# Binder Optimization Against a DUF2188 Domain-Containing Protein

The target is a DUF2188 domain-containing protein from *Telmatospirillum*, studied here as the sequence below.

Target sequence: MPASDWKTITTDDYAADGISTVERAEFGRSTVDIFPCPQNKGKWKYVIDGKVWGWSDDRESAMRDAEVNGWDSEANTLYGRHMRP

Starting antibody Fv (VH and VL, each numbered sequentially along its chain): VH: DVQLQESGPSLVKPSQTLSLTCSVTGDSTRRASWSWIRKFPGNRLEYMGFVALSGHAEYNPSLKSRISITRDTSKNQYYLDLNSVTTEDTATYYCANQQLDYWGQGTLVTVSA VL: DIVLTQSPATLSVTPGNSVSLSCRASQSVSNNLHWYQQKSHESPRLLIKYATELVSGIPSRFSGSGSGTDFTLSINSVETEDFGMYFCQQNYAFPATFGGGTKLEIK

Co-folded model of the target and the binder:
């Protein structure tokens, strides 16, 4: 199920990365942030529930990969574990 | 639970391509990204890269264009190809999920003439 | 790449005593530092994730602390099954990297 909207959020959660704004979306019980990765030029980092999860080549790929992994997060799978195929 | 098992040759000659398969079973196989890691003699671990469900892969720059990680979703199998191997590629190779909390048993690959 | 430096390289301990293993990162990894145990001929086993979160099924004698660049794995009252290699791993920046390991052995 796709997120209804990705939104630009101003936050200090990633101040150690030098990042002040992120793109944020919700997938079930998980909050996902994506932003250009300062440590890996040319890549985008995606963070799920405050935990670094992965990287992608561009913004659009990060959105797709982050959504897939957002649904597979601990918050989403822990509550639905016995109902998953 | 997730179960992972590596398979492939245990001996490869220099300059050849090392090809390994990771077979995955369990409730996380449909959406997961899968990684390859190797452990050299002397206990040094190196993260090699991953492949996402979409087919997108990211590789450790140390392996540059020598590495390819691919998937076959119909078989729940994930593949490592490492080209132009040398004796320095002798290691135990593991597959694991992207969060690195489920690991296969590992397979020792020796590169020797 | 982010370099993780583990110390000591080898730690000899009598069962029942407590130990601390150090991992230091070349730059901040926030809380994205994880600890593994690996015994001979086995795959790595995740003990602590995100610096302090004990993994389900891991004995409570294991604990993790630290953030940023300095991290510690503590084992309270070491048991004979705890001997083996311990690795830290960061997933803050790509590629993920591992420390050189600490060997925990019987004194």

All structures here are computed models, and every change in binding is likewise a prediction, not a measurement.

## 1. VL A93G

The first candidate carries the replacement A93G in CDR-L3 of VL. In the parent, which at this point is the starting design, the small A93 side chain packs against Q39 of the target.

Note on A93G: predicted binding goes down, and the parent is retained. The model gives no reliable placement for G93, so its new contacts cannot be read. Glycine has no side chain beyond a hydrogen, and the likely cost is the small nonpolar surface that alanine offers to Q39.

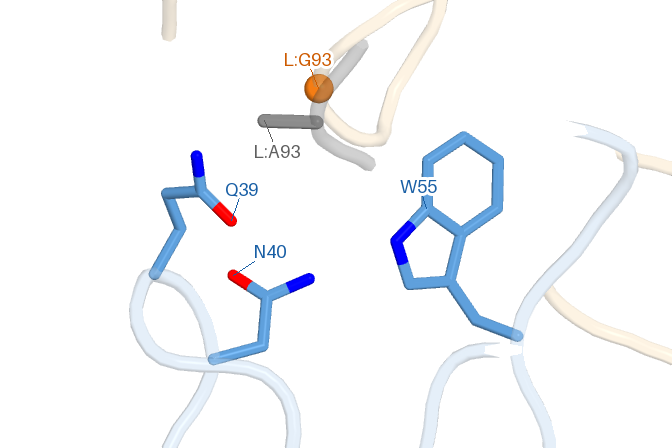
VL A93G in close-up, with the old side chain in gray, the new one in orange and target residues Q39, N40 and W55 in blue. Throughout, dashed lines are the polar contacts of just the one model drawn; only those that persist from model to model count as bonds in the text.

## 2. VL A93Y

The second candidate tests the same CDR-L3 position in the opposite direction, with A93Y. The residue being replaced is again the alanine that rests on target Q39, and tyrosine adds a large aromatic ring with a hydroxyl group.

The effect of A93Y on predicted binding, judged against the parent, is a reduction, and the design stays as it was. The position of Y93 is not modelled with confidence. Tyrosine is far bulkier than alanine, so a plausible reading is that this spot beside Q39 has little room for it.

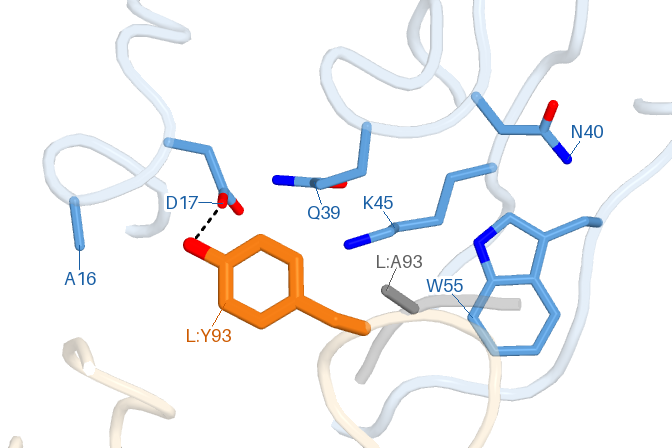
VL A93Y in close-up, with target residues A16, D17, Q39, N40, K45 and W55.

## 3. VH E58Q

This candidate moves to CDR-H2 of VH with E58Q, which keeps the side chain's length but removes its negative charge. In the parent, E58 packs on target K43 and forms a salt bridge with it, yet it also sits close to target D57, another negative charge.

Logged for E58Q: predicted affinity for the target improves, and Q58 is carried forward into the new parent. Q58 now hydrogen-bonds to both K43 and D57 and packs on W55. Elsewhere, VH H56 loses its packing on D57. The salt bridge is given up, but so is the repulsion from D57, and a neutral amide can hydrogen-bond with either charged neighbor. That exchange probably accounts for the gain.

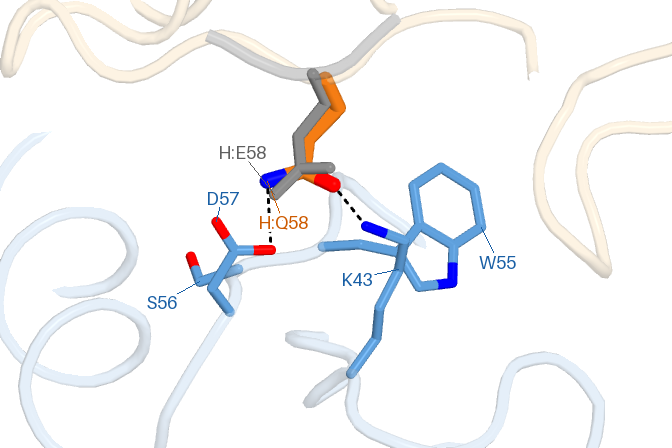
VH E58Q in close-up, with target residues K43, W55, S56 and D57.

## 4. VH A57T

The replacement here is A57T, next to the newly installed Q58 in CDR-H2. A57 makes no steady contact with the target. Threonine is larger, branched close to the backbone, and carries a hydroxyl group.

Basically, A57T pushes predicted binding sharply downward, and A57 is kept. The modelled interface is too uncertain to show what T57 does. With no direct contact to lose, the harm may come from the extra bulk disturbing the loop and its neighbors, though the contacts do not confirm this.

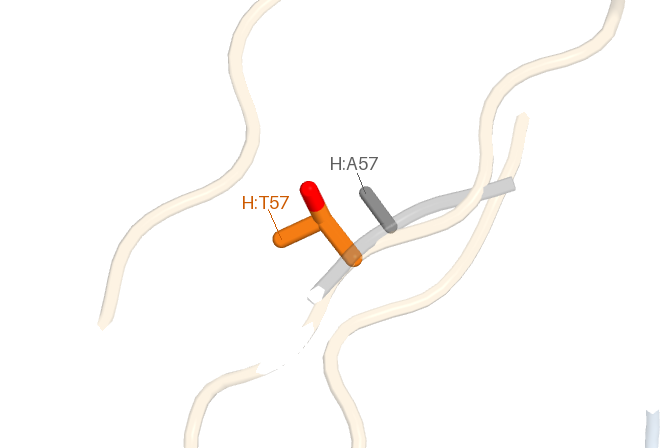
VH A57T in close-up, with no target residue near enough to be drawn.

## 5. VL Y92L and A93E

This candidate combines two adjacent CDR-L3 replacements, Y92L and A93E. In the parent, the Y92 side chain hydrogen-bonds to the backbone of target A16 and D17 and to the D17 side chain, and packs on D17 and Q39. The Y92 backbone also hydrogen-bonds to K45. A93 packs on Q39.

Note on Y92L with A93E: predicted binding goes down by a large margin, and neither replacement is kept. Neither new side chain has a trustworthy position. Leucine cannot form the side-chain hydrogen bonds that tyrosine makes, which likely contributes, but the pair does not reveal how much of the loss belongs to each change.

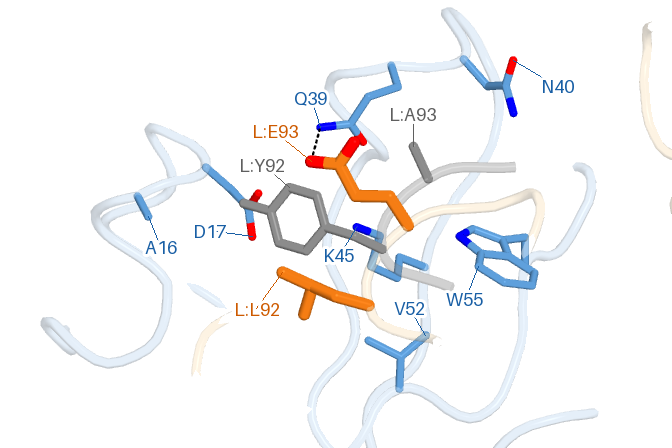
VL Y92L and A93E in close-up, with target residues A16, D17, Q39, N40, K45, V52 and W55.

## 6. VH A52N

The candidate carries A52N in CDR-H2, exchanging a small nonpolar side chain for a larger polar one. In the parent, A52 makes only marginal contact with target D65.

The effect of A52N on binding, judged against the parent, is a predicted reduction, so A52 remains. No dependable contacts can be assigned to N52. Asparagine could in principle hydrogen-bond with an acidic neighbor such as D65, but that potential does not translate into a predicted gain. The added size may be poorly tolerated here.

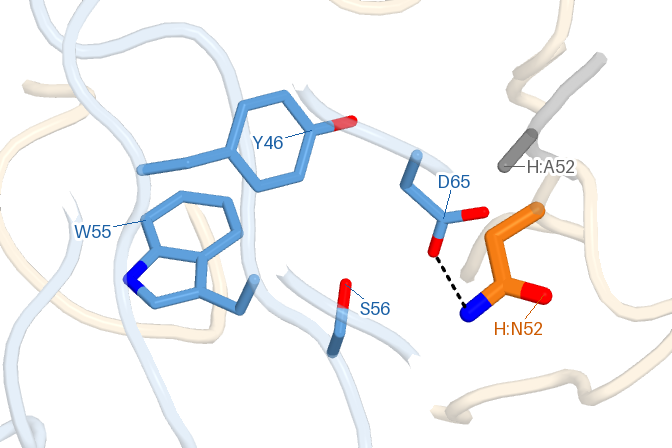
VH A52N in close-up, with target residues Y46, W55, S56 and D65.

## 7. VL F94Y

The replacement F94Y, in CDR-L3, adds a single hydroxyl group to an aromatic ring. F94 packs on target W55, while its backbone hydrogen-bonds to N40.

Logged for F94Y: predicted affinity for the target worsens, and the parent keeps F94. Y94 retains both the packing on W55 and the backbone hydrogen bond to N40, but the binder's overall pose shifts. The local contacts therefore do not explain the loss. One possibility is that the added polar group sits less comfortably than plain phenylalanine in this aromatic contact.

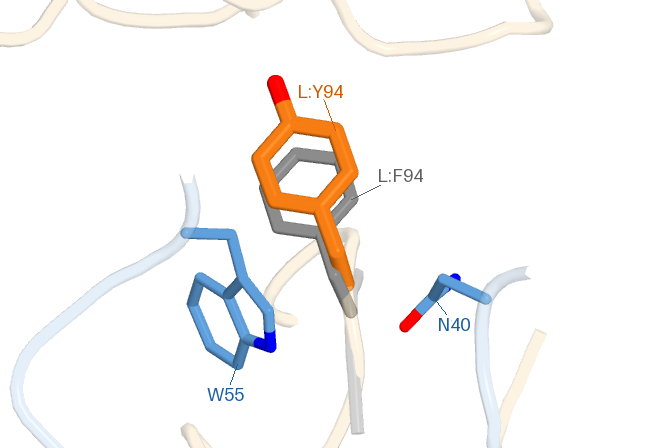
VL F94Y in close-up, with target residues N40 and W55.

## 8. VL Y92L and A93S

Y92L returns, now paired with A93S, so the second change is small and uncharged. The parent contacts at stake are those of Y92 with A16, D17, Q39 and K45 of the target, and the packing of A93 on Q39.

Basically, the pair pushes predicted binding strongly downward, and both original residues stay. The model again fails to settle on a clear arrangement. Y92L is common to both pairs with a large predicted loss, which is consistent with tyrosine's polar contacts mattering. It is not proof, since Y92L is never tried alone.

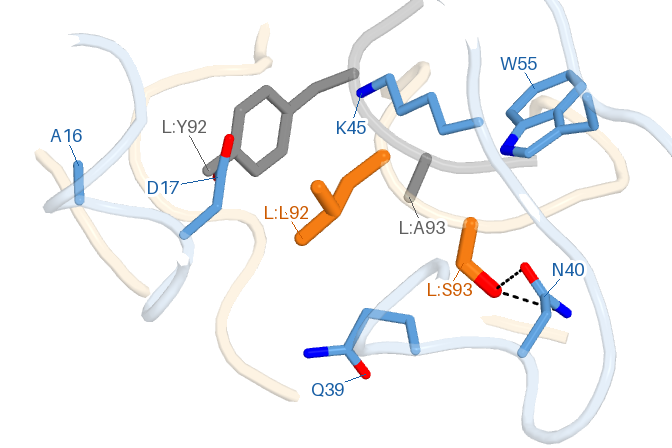
VL Y92L and A93S in close-up, with target residues A16, D17, Q39, N40, K45 and W55.

## 9. VH L53F and VL Y50F

This candidate changes both chains: L53F in CDR-H2 of VH and Y50F in CDR-L2 of VL. In the parent, VH L53 packs on target V68 and VL Y50 packs on target K51. The first replacement swaps an aliphatic side chain for a larger aromatic one, and the second removes a hydroxyl group.

Note on L53F with Y50F: predicted binding goes down by a wide margin, and both are dropped. The new contacts are not resolved. Phenylalanine may be too large beside V68, and the missing hydroxyl may also matter, but the two effects cannot be separated.

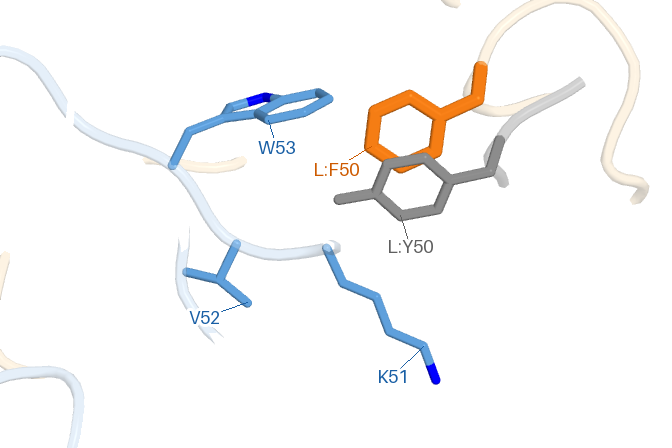
VL Y50F in close-up, with target residues K51, V52 and W53.

## 10. VH T29I

The replacement T29I lies in CDR-H1 and exchanges a polar side chain for a hydrophobic one of similar size. T29 makes no steady contact with the target.

The effect of T29I on predicted binding, judged against the parent, is a large reduction, and T29 is retained. The computed pose is not dependable, and no lost contact accounts for the result. An indirect effect on the CDR-H1 loop is possible, but it remains a guess.

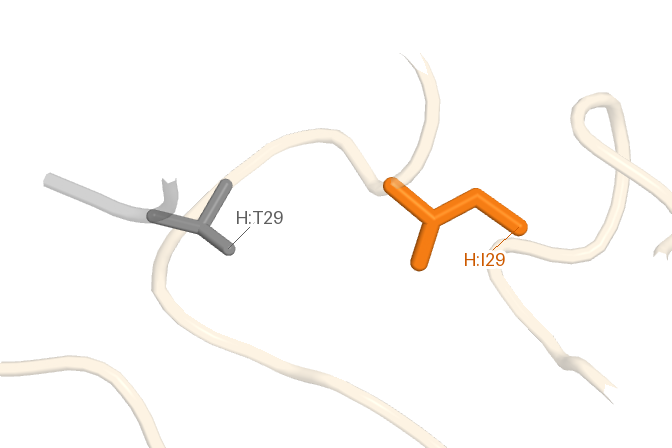
VH T29I in close-up, with the variant laid onto the earlier design's pose and no target residue near enough to be drawn.

## 11. VH H56N and VL N31K

This candidate joins H56N in CDR-H2 of VH to N31K in CDR-L1 of VL. In the parent, H56 only grazes target S61 and R64, and N31 has no steady target contact.

Logged for H56N with N31K: predicted affinity for the target improves, and both replacements enter the new parent. N56 hydrogen-bonds to the backbone of W55 and to D65, and packs on S56. K31 still makes no steady contact. The compact amide of asparagine suits these polar neighbors, so H56N is the likelier source of the gain, although N31K is not tested separately.

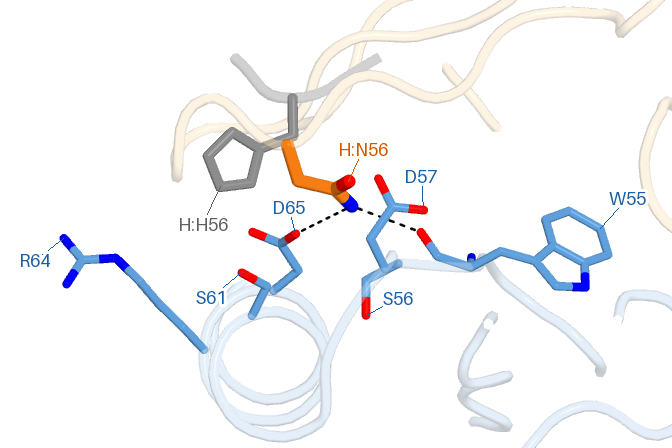
VH H56N in close-up, with target residues W55, S56, D57, S61, R64 and D65.

## 12. VH A57G and VL A93E

The next candidate pairs A57G in CDR-H2 of VH with A93E in CDR-L3 of VL. A57 has no steady contact in the parent, and A93 packs on target Q39.

Basically, this pair pushes predicted binding far downward, and the parent is unchanged. The G57 backbone gains a hydrogen bond to D57, N56 packs on D57, and Q58 packs on K43. In exchange, S54 loses its hydrogen bond to D65, and N56 loses its contacts with the W55 backbone and S56. E93 still packs on Q39. Glycine's flexibility may have let CDR-H2 rearrange, but the pairing leaves the blame unassigned.

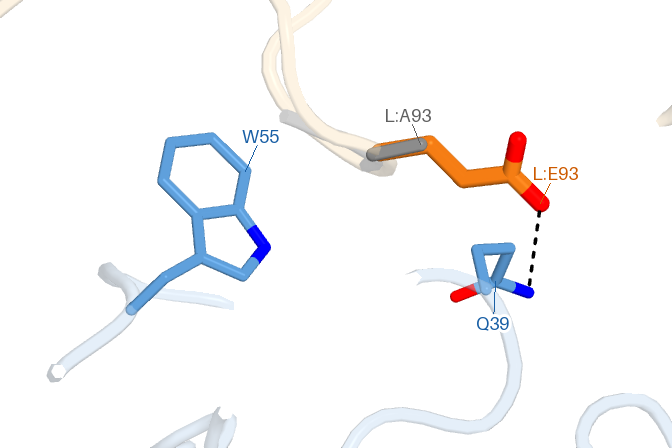
VL A93E in close-up, with target residues Q39 and W55.

## 13. VL N32S

The replacement N32S, in CDR-L1, shortens a polar side chain. N32 packs on target V52 in the parent.

Note on N32S: predicted binding goes up, and S32 is carried forward. S32 itself scarcely meets V52, but VL Y92 now packs on that valine. The smaller serine probably leaves room for the tyrosine ring, a better match for a hydrophobic side chain than a polar amide.

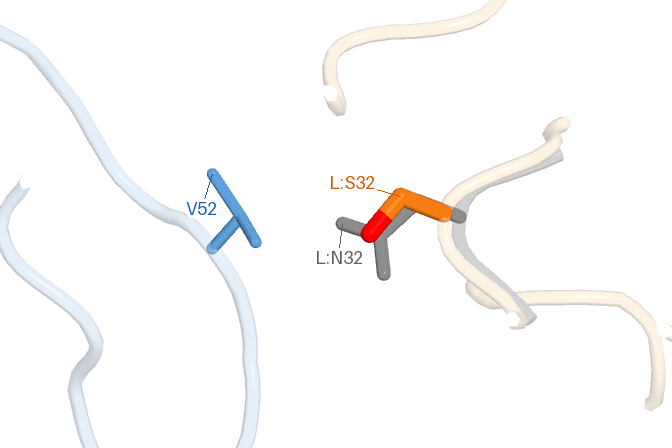
VL N32S in close-up, with target residue V52.

## 14. VH Q98R and VL Y92D

Here Q98R in CDR-H3 of VH is combined with Y92D in CDR-L3 of VL. The Q98 side chain hydrogen-bonds to the backbone of target W53. Y92 hydrogen-bonds to D17, packs on D17, Q39 and V52, and uses its backbone to hydrogen-bond to K45.

The effect of Q98R with Y92D on binding, judged against the parent, is a predicted reduction, and neither is kept. R98 preserves the bond to the W53 backbone and adds packing on W53, while VH Q99 loses its hydrogen bond to W53. D92 gains a salt bridge with K45 and a hydrogen bond to Q39, but its negative charge lies near D17 and the tyrosine packing is gone. That repulsion is a likely cost, though the two changes are not isolated.

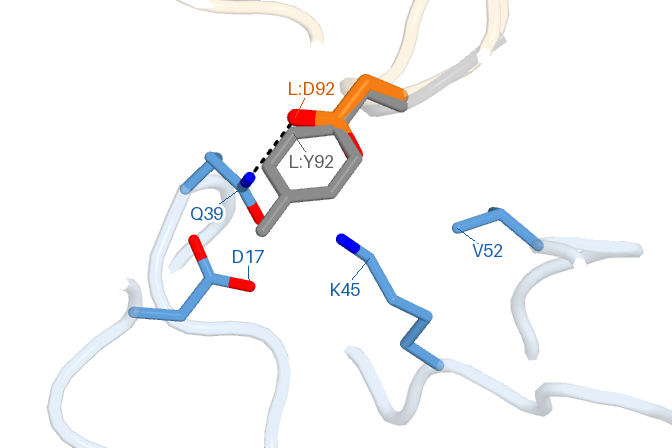
VL Y92D in close-up, with target residues D17, Q39, K45 and V52.

## 15. VH S33G and D101E

The last candidate makes two VH replacements, S33G in CDR-H1 and D101E in CDR-H3. S33 only brushes target N69, and D101 has no steady target contact.

Logged for S33G with D101E: predicted affinity for the target improves, and both are accepted. Neither G33 nor E101 makes a steady contact, so the direct contacts do not explain the gain or show which change matters.

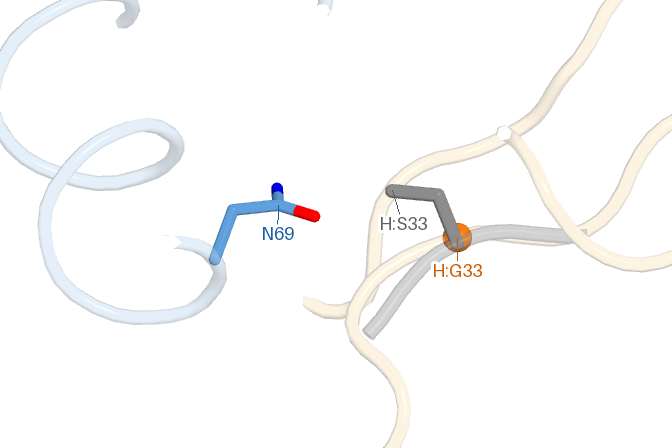
VH S33G in close-up, with target residue N69.

## Final design and what the target favors

The overall best is the candidate from the last trial, with VH S33G, H56N, E58Q and D101E and VL N31K and N32S. It is predicted to bind far better than the starting design.

Final antibody Fv: VH: DVQLQESGPSLVKPSQTLSLTCSVTGDSTRRAGWSWIRKFPGNRLEYMGFVALSGNAQYNPSLKSRISITRDTSKNQYYLDLNSVTTEDTATYYCANQQLEYWGQGTLVTVSA VL: DIVLTQSPATLSVTPGNSVSLSCRASQSVSKSLHWYQQKSHESPRLLIKYATELVSGIPSRFSGSGSGTDFTLSINSVETEDFGMYFCQQNYAFPATFGGGTKLEIK

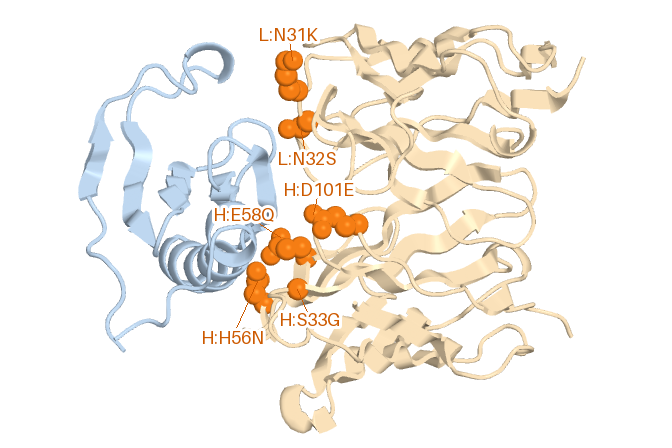
The whole final complex, with the target in pale blue, the binder in pale orange and the side chains that differ from the start as orange spheres.

The predictions favor a binder that meets this target's mix of aromatic and charged residues with compact polar side chains and well-placed rings. In CDR-H2, a neutral amide at VH 58 suits K43, D57 and W55 better than a glutamate facing D57. Asparagine at VH 56 appears to suit W55, S56 and D65, with some doubt because it arrived with N31K. L53 packs on V68 and is best left alone, since its only replacement belongs to a losing pair. Small A52 and A57 are also worth keeping: A52N and A57T each lose alone, while A57G loses only in company.

In CDR-L3, tyrosine at VL 92 offers both polar and aromatic contact to D17, Q39 and V52. Every pair that replaces it is predicted to lose, though it is never changed alone. Alanine is favored at VL 93, where glycine and tyrosine each lose alone and serine and glutamate lose in pairs. Phenylalanine at VL 94 is preferred over tyrosine against W55. A small serine at VL 32 helps Y92 reach V52.

In CDR-H3, Q98 and Q99 serve the W53 region, and in VL, K49 and E53 form salt bridges with E74 and K51. What to avoid is negative charge near D17 or D57, added bulk at tight positions, and the assumption that a residue without contacts is free to change: T29I carries a large predicted loss.